# Designing a nanobody against a Gordonia malaquae RelE/ParE toxin

A binder at this site had to cover hydrophobic side chains, accommodate acidic and basic groups close beside them, and find partners for exposed backbone. The surface, made of helices, strand and loops, belonged to a RelE/ParE family toxin from a type II toxin-antitoxin system of Gordonia malaquae.

Target sequence: MDPGDWQIVLSDEVDRWWGTLSPADTDRARVAINRLRTLGPRLRMPHSRQLSHSLWELRFRCDNAHQRINYTIDADRRIVTLTRFRKQRNNERNEVRRAQGALTRFQEGEHR

Starting nanobody: EVQLVESGGGLVQAGGSLRLSCVASGITGSISFMAWYRQPPGNERDWVATIGRYGTKYADSVKGRFTVSRDNAKNTLYLQMNSLEPEDTATYYCWDIINNIWGQGTLVTVSS

Every structure and binding outcome here came from prediction, and none was measured. Residues are numbered sequentially along each chain, without an antibody numbering scheme.

In the starting model, the binder's CDR1 lay against target Q7, L10 and the helix around W18. CDR2 faced target D12, D15 and R16, while CDR3 reached target M1, I8, L10, W18 and R30. Each variant was built on the best design so far, the incumbent, and compared with it.

1. S32T/Y54F changed a CDR1 serine resting on target L10 and a CDR2 tyrosine that hydrogen-bonded to target D12 and leaned on R16. The pair was predicted to disfavor complex formation and was dropped. Binder T32 only grazed target L10, while F54 lay against target D12, D15 and R16. Binder F33 also lost its hold on target L10 and D15, so disturbed CDR1 packing may have contributed.

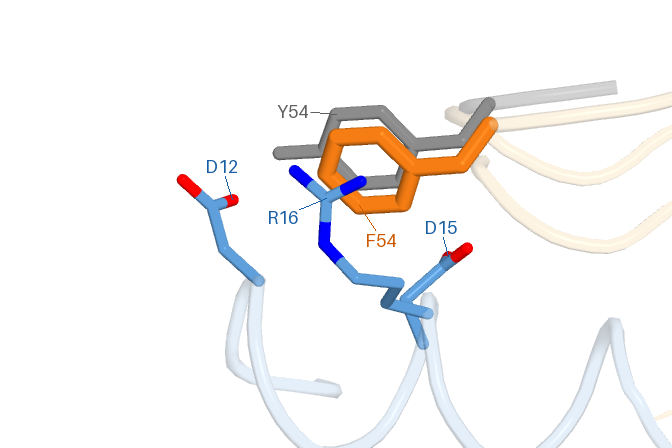
Y54F is shown with the old side chain in gray, the new one in orange, and target D12, D15 and R16 in blue. Dashes in these pictures mark polar contacts in a single prediction; a bond that most other predictions lack is treated as absent in the text.

2. G26R/R53Y/I98P altered all three loops. Binder G26 had brushed target Q7, R53 had formed salt bridges with target D12 and D15, and I98 had nestled against target I8, L10 and W18. The target was expected to find this a far looser partner. No reliable pose emerged, though losing both a complementary charge and a hydrophobic anchor was a plausible cause.

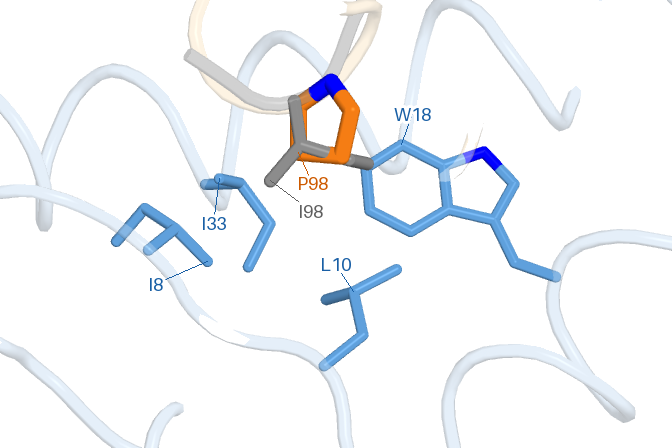
I98P is shown with target I8, L10, W18 and I33.

3. R53H/Y54V replaced the CDR2 pair covering target D12, D15 and R16. The model suggested that this hindered recognition, and the starting design stayed. Binder H53 hydrogen-bonded to target D15 but formed no salt bridge, and V54 reached only target R16. The shorter side chains left target D12 unattended, which probably mattered.

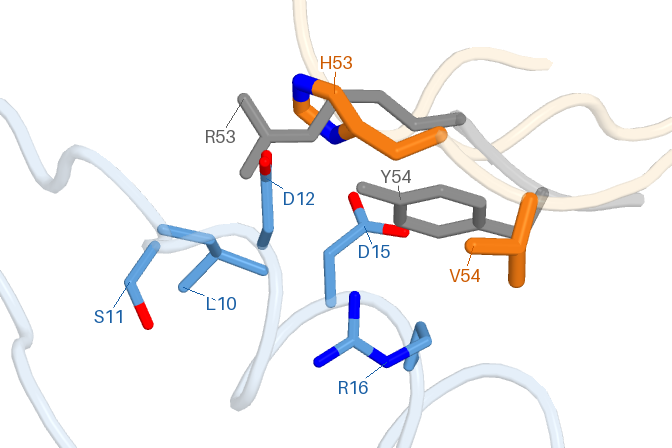
R53H/Y54V is shown with target L10, S11, D12, D15 and R16.

4. G52S/R53W/I98E changed a CDR2 glycine skimming target D15, the arginine paired with the target's aspartates, and the isoleucine on target I8, L10 and W18. Its computed effect was to reduce binding sharply. The binder could not be placed with confidence. A carboxylate would be costly to bury on that hydrophobic patch, but the CDR2 mutations could also have been responsible.

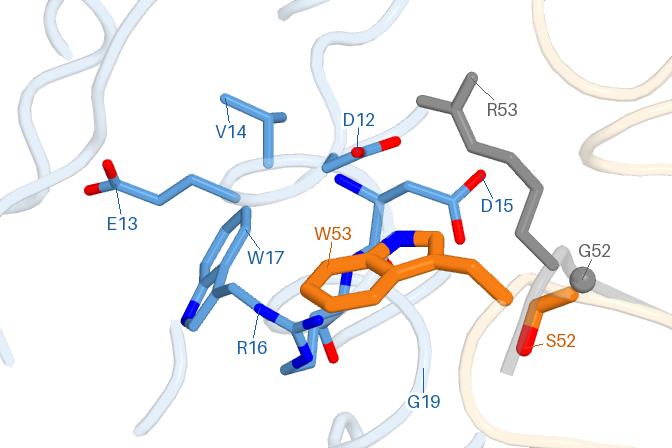
G52S/R53W is laid onto the earlier design's pose, beside target residues including D12, D15 and R16.

5. F33I/Y54F trimmed the CDR1 ring spanning target L10, D15, W18 and G19, and removed the CDR2 hydroxyl bonded to target D12. By prediction, this variant bound more tightly than the incumbent, and both mutations were carried forward. Binder I33 sat on target D15 and W18, and F54 on target D12, D15 and R16. Binder W47 now met target P23 and binder I97 met target W18, hinting at a resettled interface. Since Y54F had also appeared in variant 1, its partner mutation seemed to matter.

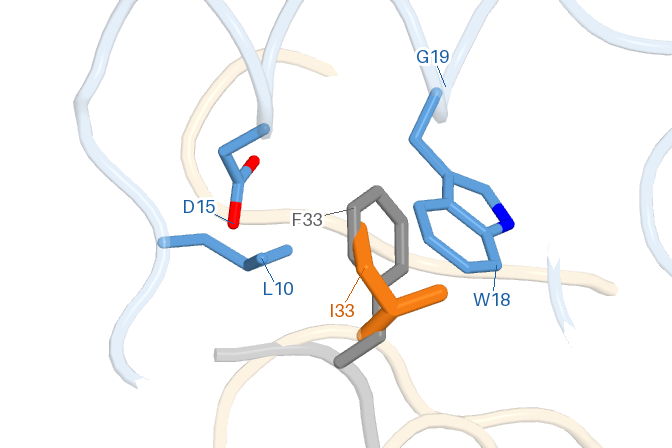
F33I is shown with target L10, D15, W18 and G19.

6. K57Q/W95H/I97D replaced a CDR2 lysine bonded to the target backbone at T20 and L21, a CDR3 tryptophan on target R30, and an isoleucine on target W18, T26 and R30. This form was modelled to grip about as tightly as the incumbent, which stayed. Binder Q57 bonded to the backbone of target G19 and L21, H95 made no lasting contact, and D97 formed a salt bridge with target R30. The new charge pair may have offset the lost packing.

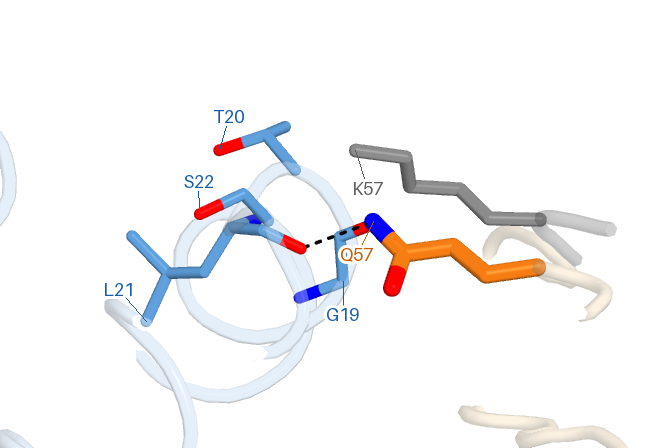
K57Q is shown with target G19, T20, L21 and S22.

7. F54H/N100W changed the ring over target D12, D15 and R16 and a CDR3 asparagine just within reach of target R30 and R37. The prediction was that it strongly disfavored complex formation. Yet binder H54 hydrogen-bonded to target D12 and R16, and W100 lay on target R30 and R37. The contacts gained elsewhere in variant 5 disappeared, but the contacts did not clearly explain so large a penalty.

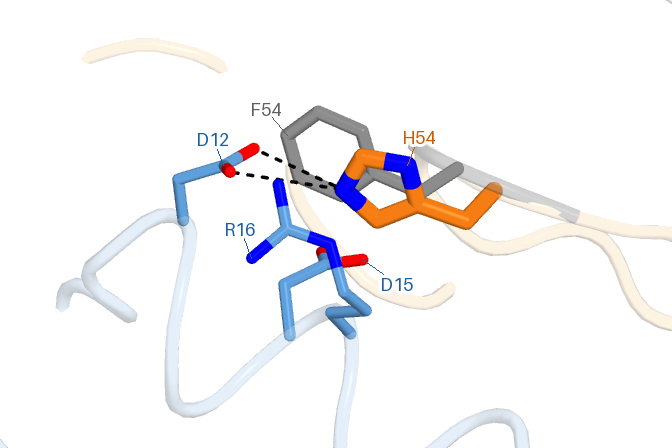
F54H is shown with target D12, D15 and R16.

8. I31L/I97E altered a CDR1 residue with no stable contact and the CDR3 isoleucine on target W18, T26 and R30. The target was predicted to find this a much tighter partner, and it became the incumbent. Binder E97 hydrogen-bonded to target W18 and paired with R30, and the backbone of binder I98 bonded to target R37. Glutamate plausibly had the reach to serve both the indole and the arginine. Binder L31 still made no steady contact, though an indirect contribution remained possible.

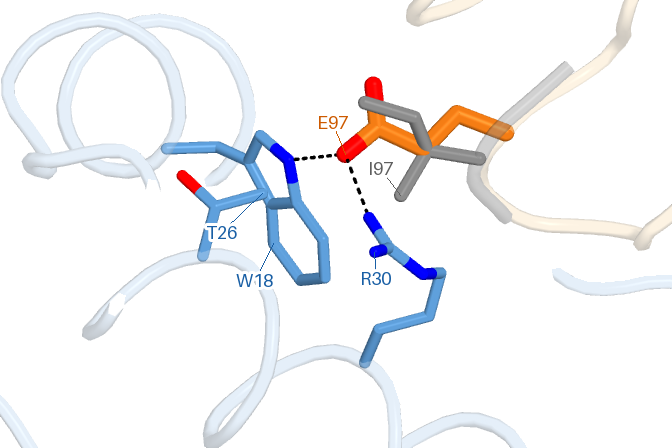
I97E is shown with target W18, T26 and R30.

9. G26I/F54W enlarged the CDR1 glycine near target Q7 and the ring on target D12, D15 and R16. According to the model, recognition suffered. Binder I26 found no steady partner, and W54 covered target D15, R16 and G19 but left D12. Hydrogen bonds from binder T28 to target Q7 and from binder K57 to target L21 were lost, perhaps because the added bulk shifted the loops.

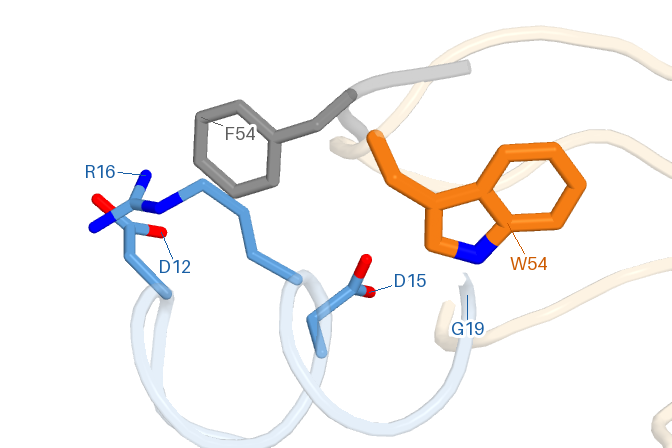
F54W is shown with target D12, D15, R16 and G19.

10. G26Q/I27V/F54I changed two CDR1 residues at the fringe of target Q7, along with the ring across target D12, D15 and R16. What it did, in the calculation, was greatly reduce binding. Neither new CDR1 side chain engaged firmly, and binder I54 kept only target R16. A branched aliphatic group probably could not span the helix face as a flat ring had.

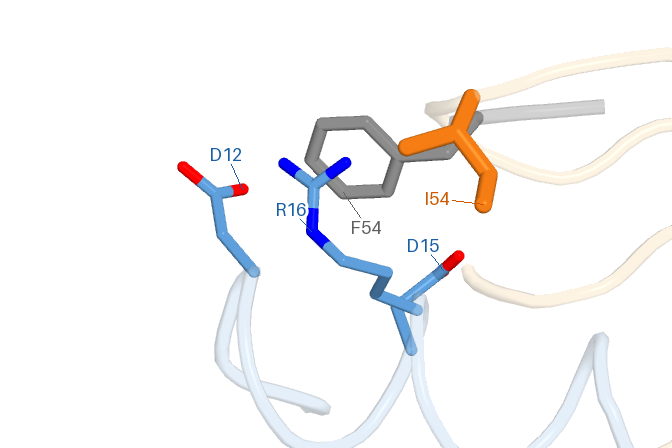
F54I is shown with target D12, D15 and R16.

11. W95D/E97I moved the acid within CDR3, replacing the tryptophan on target R30 and the glutamate that held target W18 and R30. This variant was expected to bind less tightly than the incumbent. Binder D95 took over the salt bridge and I97 resumed its earlier packing, but N99 let go of target I8. Simply pairing a charge with target R30 was apparently not enough.

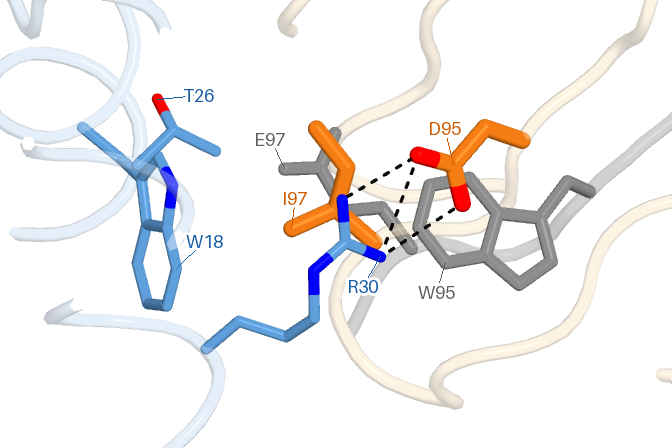
W95D/E97I is shown with target W18, T26 and R30.

12. R53N/K57L/I98V replaced the arginine paired with target D12, the lysine bonded to the backbone of target G19 and L21, and the isoleucine on target I8, L10 and W18. The modelled grip was far weaker, and no trustworthy pose was found. Asparagine lacks the charge, leucine's side chain cannot donate a hydrogen bond, and valine fills less space, so any of the three could have contributed.

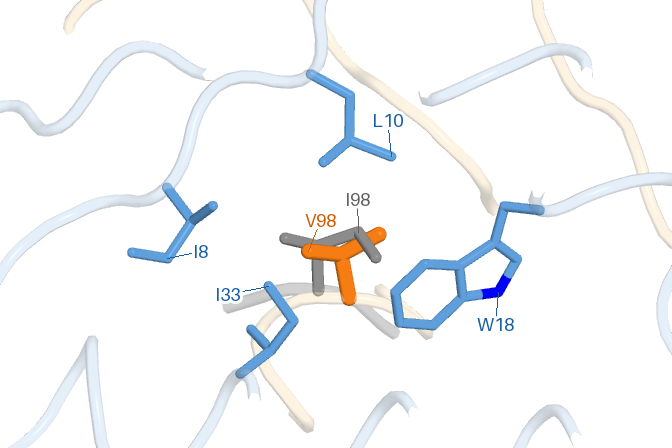
I98V is shown with target I8, L10, W18 and I33.

13. G29I/S30G/R53K changed two CDR1 residues without steady contacts and the arginine engaging target L10, D12 and D15. It was predicted to favor complex formation, and all three mutations were kept. Binder K53 preserved the salt bridge to target D12. Binder I29 and G30 stayed uninvolved, but G26 and I27 took over target Q7 from binder T28, and binder L31 settled on target V9. A rearranged CDR1 may have helped, although its effect could not be separated from the lysine's.

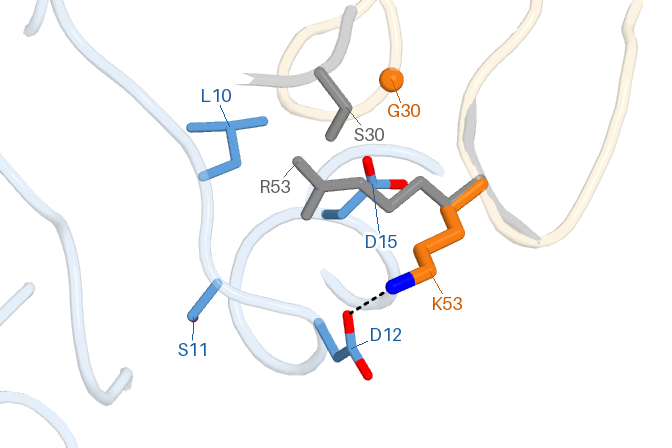
S30G/R53K is shown with target L10, S11, D12 and D15.

14. K53E/F54V/I101M altered the lysine paired with target D12, the ring on target D12, D15 and R16, and a CDR3 isoleucine touching target M1. The result was a far looser predicted partner. Binder M101 kept the contact with target M1, but V54 reached only target R16, and E53 put negative charge beside target D12 and D15. Repulsion, compounded by lost packing, was the likely explanation.

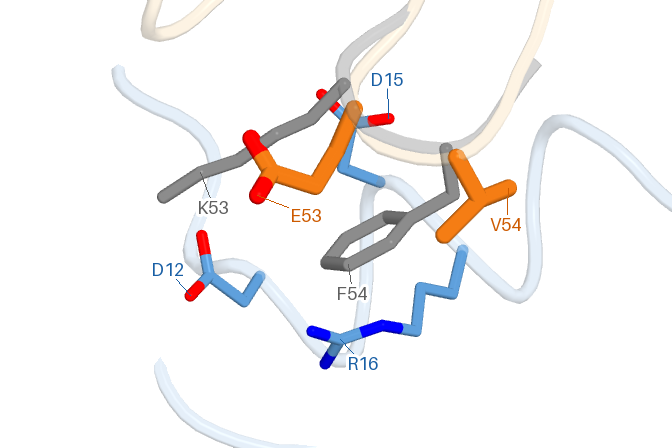
K53E/F54V is shown with target D12, D15 and R16.

15. E97S/N99H replaced the glutamate hydrogen-bonded to target W18 and the CDR3 asparagine that touched target Q7 and bonded to the I8 backbone. The model indicated severely hindered recognition. Binder H99 kept that bond and spread over target M1, Q7, I8 and R37, whereas S97 merely brushed target R30. Losing the bond to the indole may have been costly, though the bulkier histidine could have shared the blame.

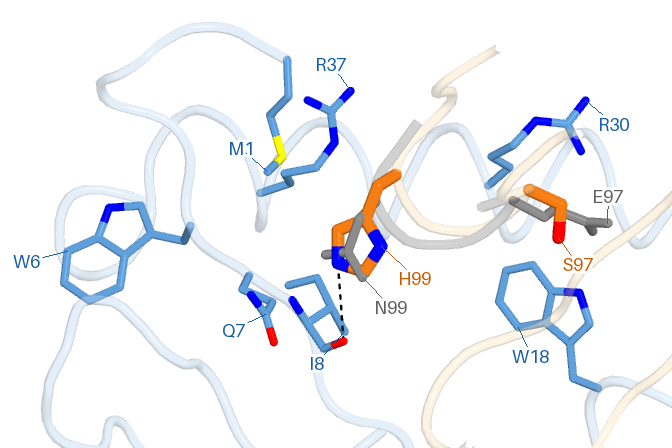
E97S/N99H is shown with target residues including Q7, I8, W18, R30 and R37.

16. I27N/I33S put polar residues in place of two CDR1 isoleucines, the first on target Q7 and the second on target L10 and W18. The computed effect was to reduce binding. Both new side chains made only glancing contact, and binder L31 lost its packing on target V9 and its backbone bond with target L10. The isoleucines had probably helped seat the loop.

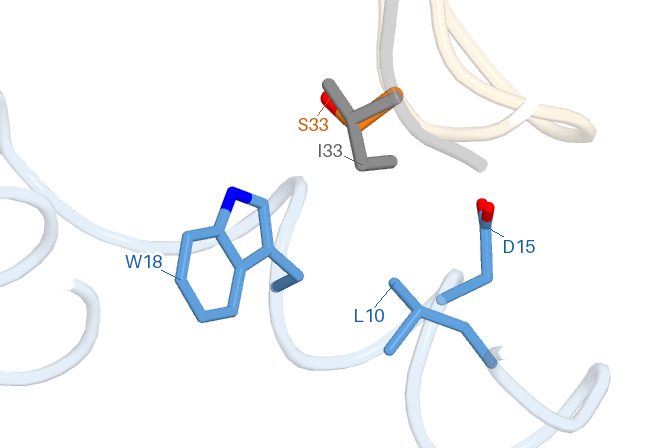
I33S is shown with target L10, D15 and W18.

17. I33R/F54L changed the isoleucine on target L10 and W18 and the ring on target D12, D15 and R16. This form was predicted to grip less tightly, and the incumbent stayed. Binder R33 kept the packing and added a salt bridge to target D15, while the L54 side chain rested only on target R16. Reduced helix coverage, or the cost of desolvating arginine, may have outweighed the new bonds.

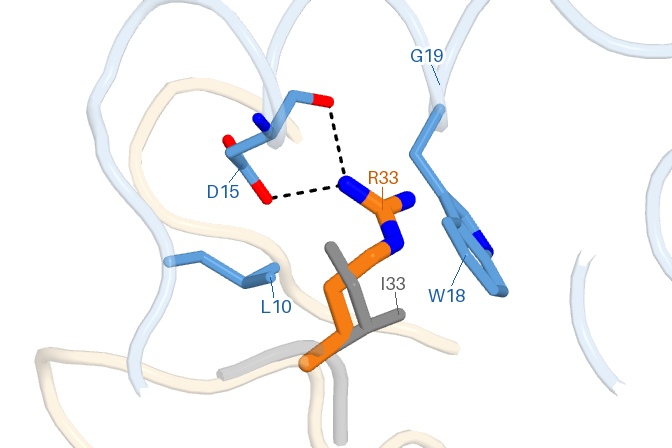
I33R is shown with target L10, D15, W18 and G19.

The best design overall was variant 13, which carried G29I/S30G/I31L/F33I/R53K/Y54F/I97E, accumulated through variants 5, 8 and 13. Its interface was modelled with confidence, and its predicted binding was far better than that of the starting design.

Final sequence: EVQLVESGGGLVQAGGSLRLSCVASGITIGLSIMAWYRQPPGNERDWVATIGKFGTKYADSVKGRFTVSRDNAKNTLYLQMNSLEPEDTATYYCWDEINNIWGQGTLVTVSS

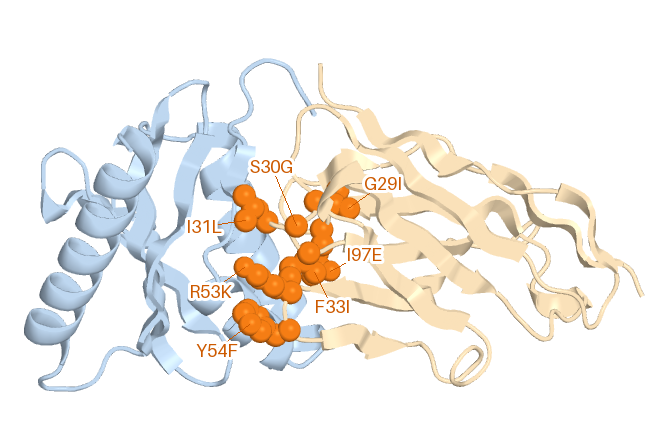
The final complex is shown with the target in pale blue, the binder in pale orange, and side chains that differ from the start as orange spheres.

Because mutations always came in groups, the preferences at single positions remained inferences. In CDR2, the predictions favored lysine or arginine at binder position 53, facing target D12 and D15, and phenylalanine at 54, lying across target D12, D15 and R16. Binder position 57 suited a hydrogen-bond donor to the target backbone, with lysine retained and glutamine apparently tolerated.

In CDR3, they favored isoleucine at 98 on the patch formed by target I8, L10 and W18, with glutamate at 97 reaching the target's W18 indole. Around these, binder W95 rested on target R30 and binder N99 bonded to the backbone of target I8. In CDR1, they favored aliphatic side chains at 27, 31 and 33, holding the loop against target Q7, V9, L10 and W18.

The predictions went against variants that removed or reversed the positive charge at binder position 53, put histidine, tryptophan or an aliphatic residue at 54, made 33 polar, or replaced I98. Extra hydrogen bonds and salt bridges did not reliably improve predicted binding when established contacts were lost along the way.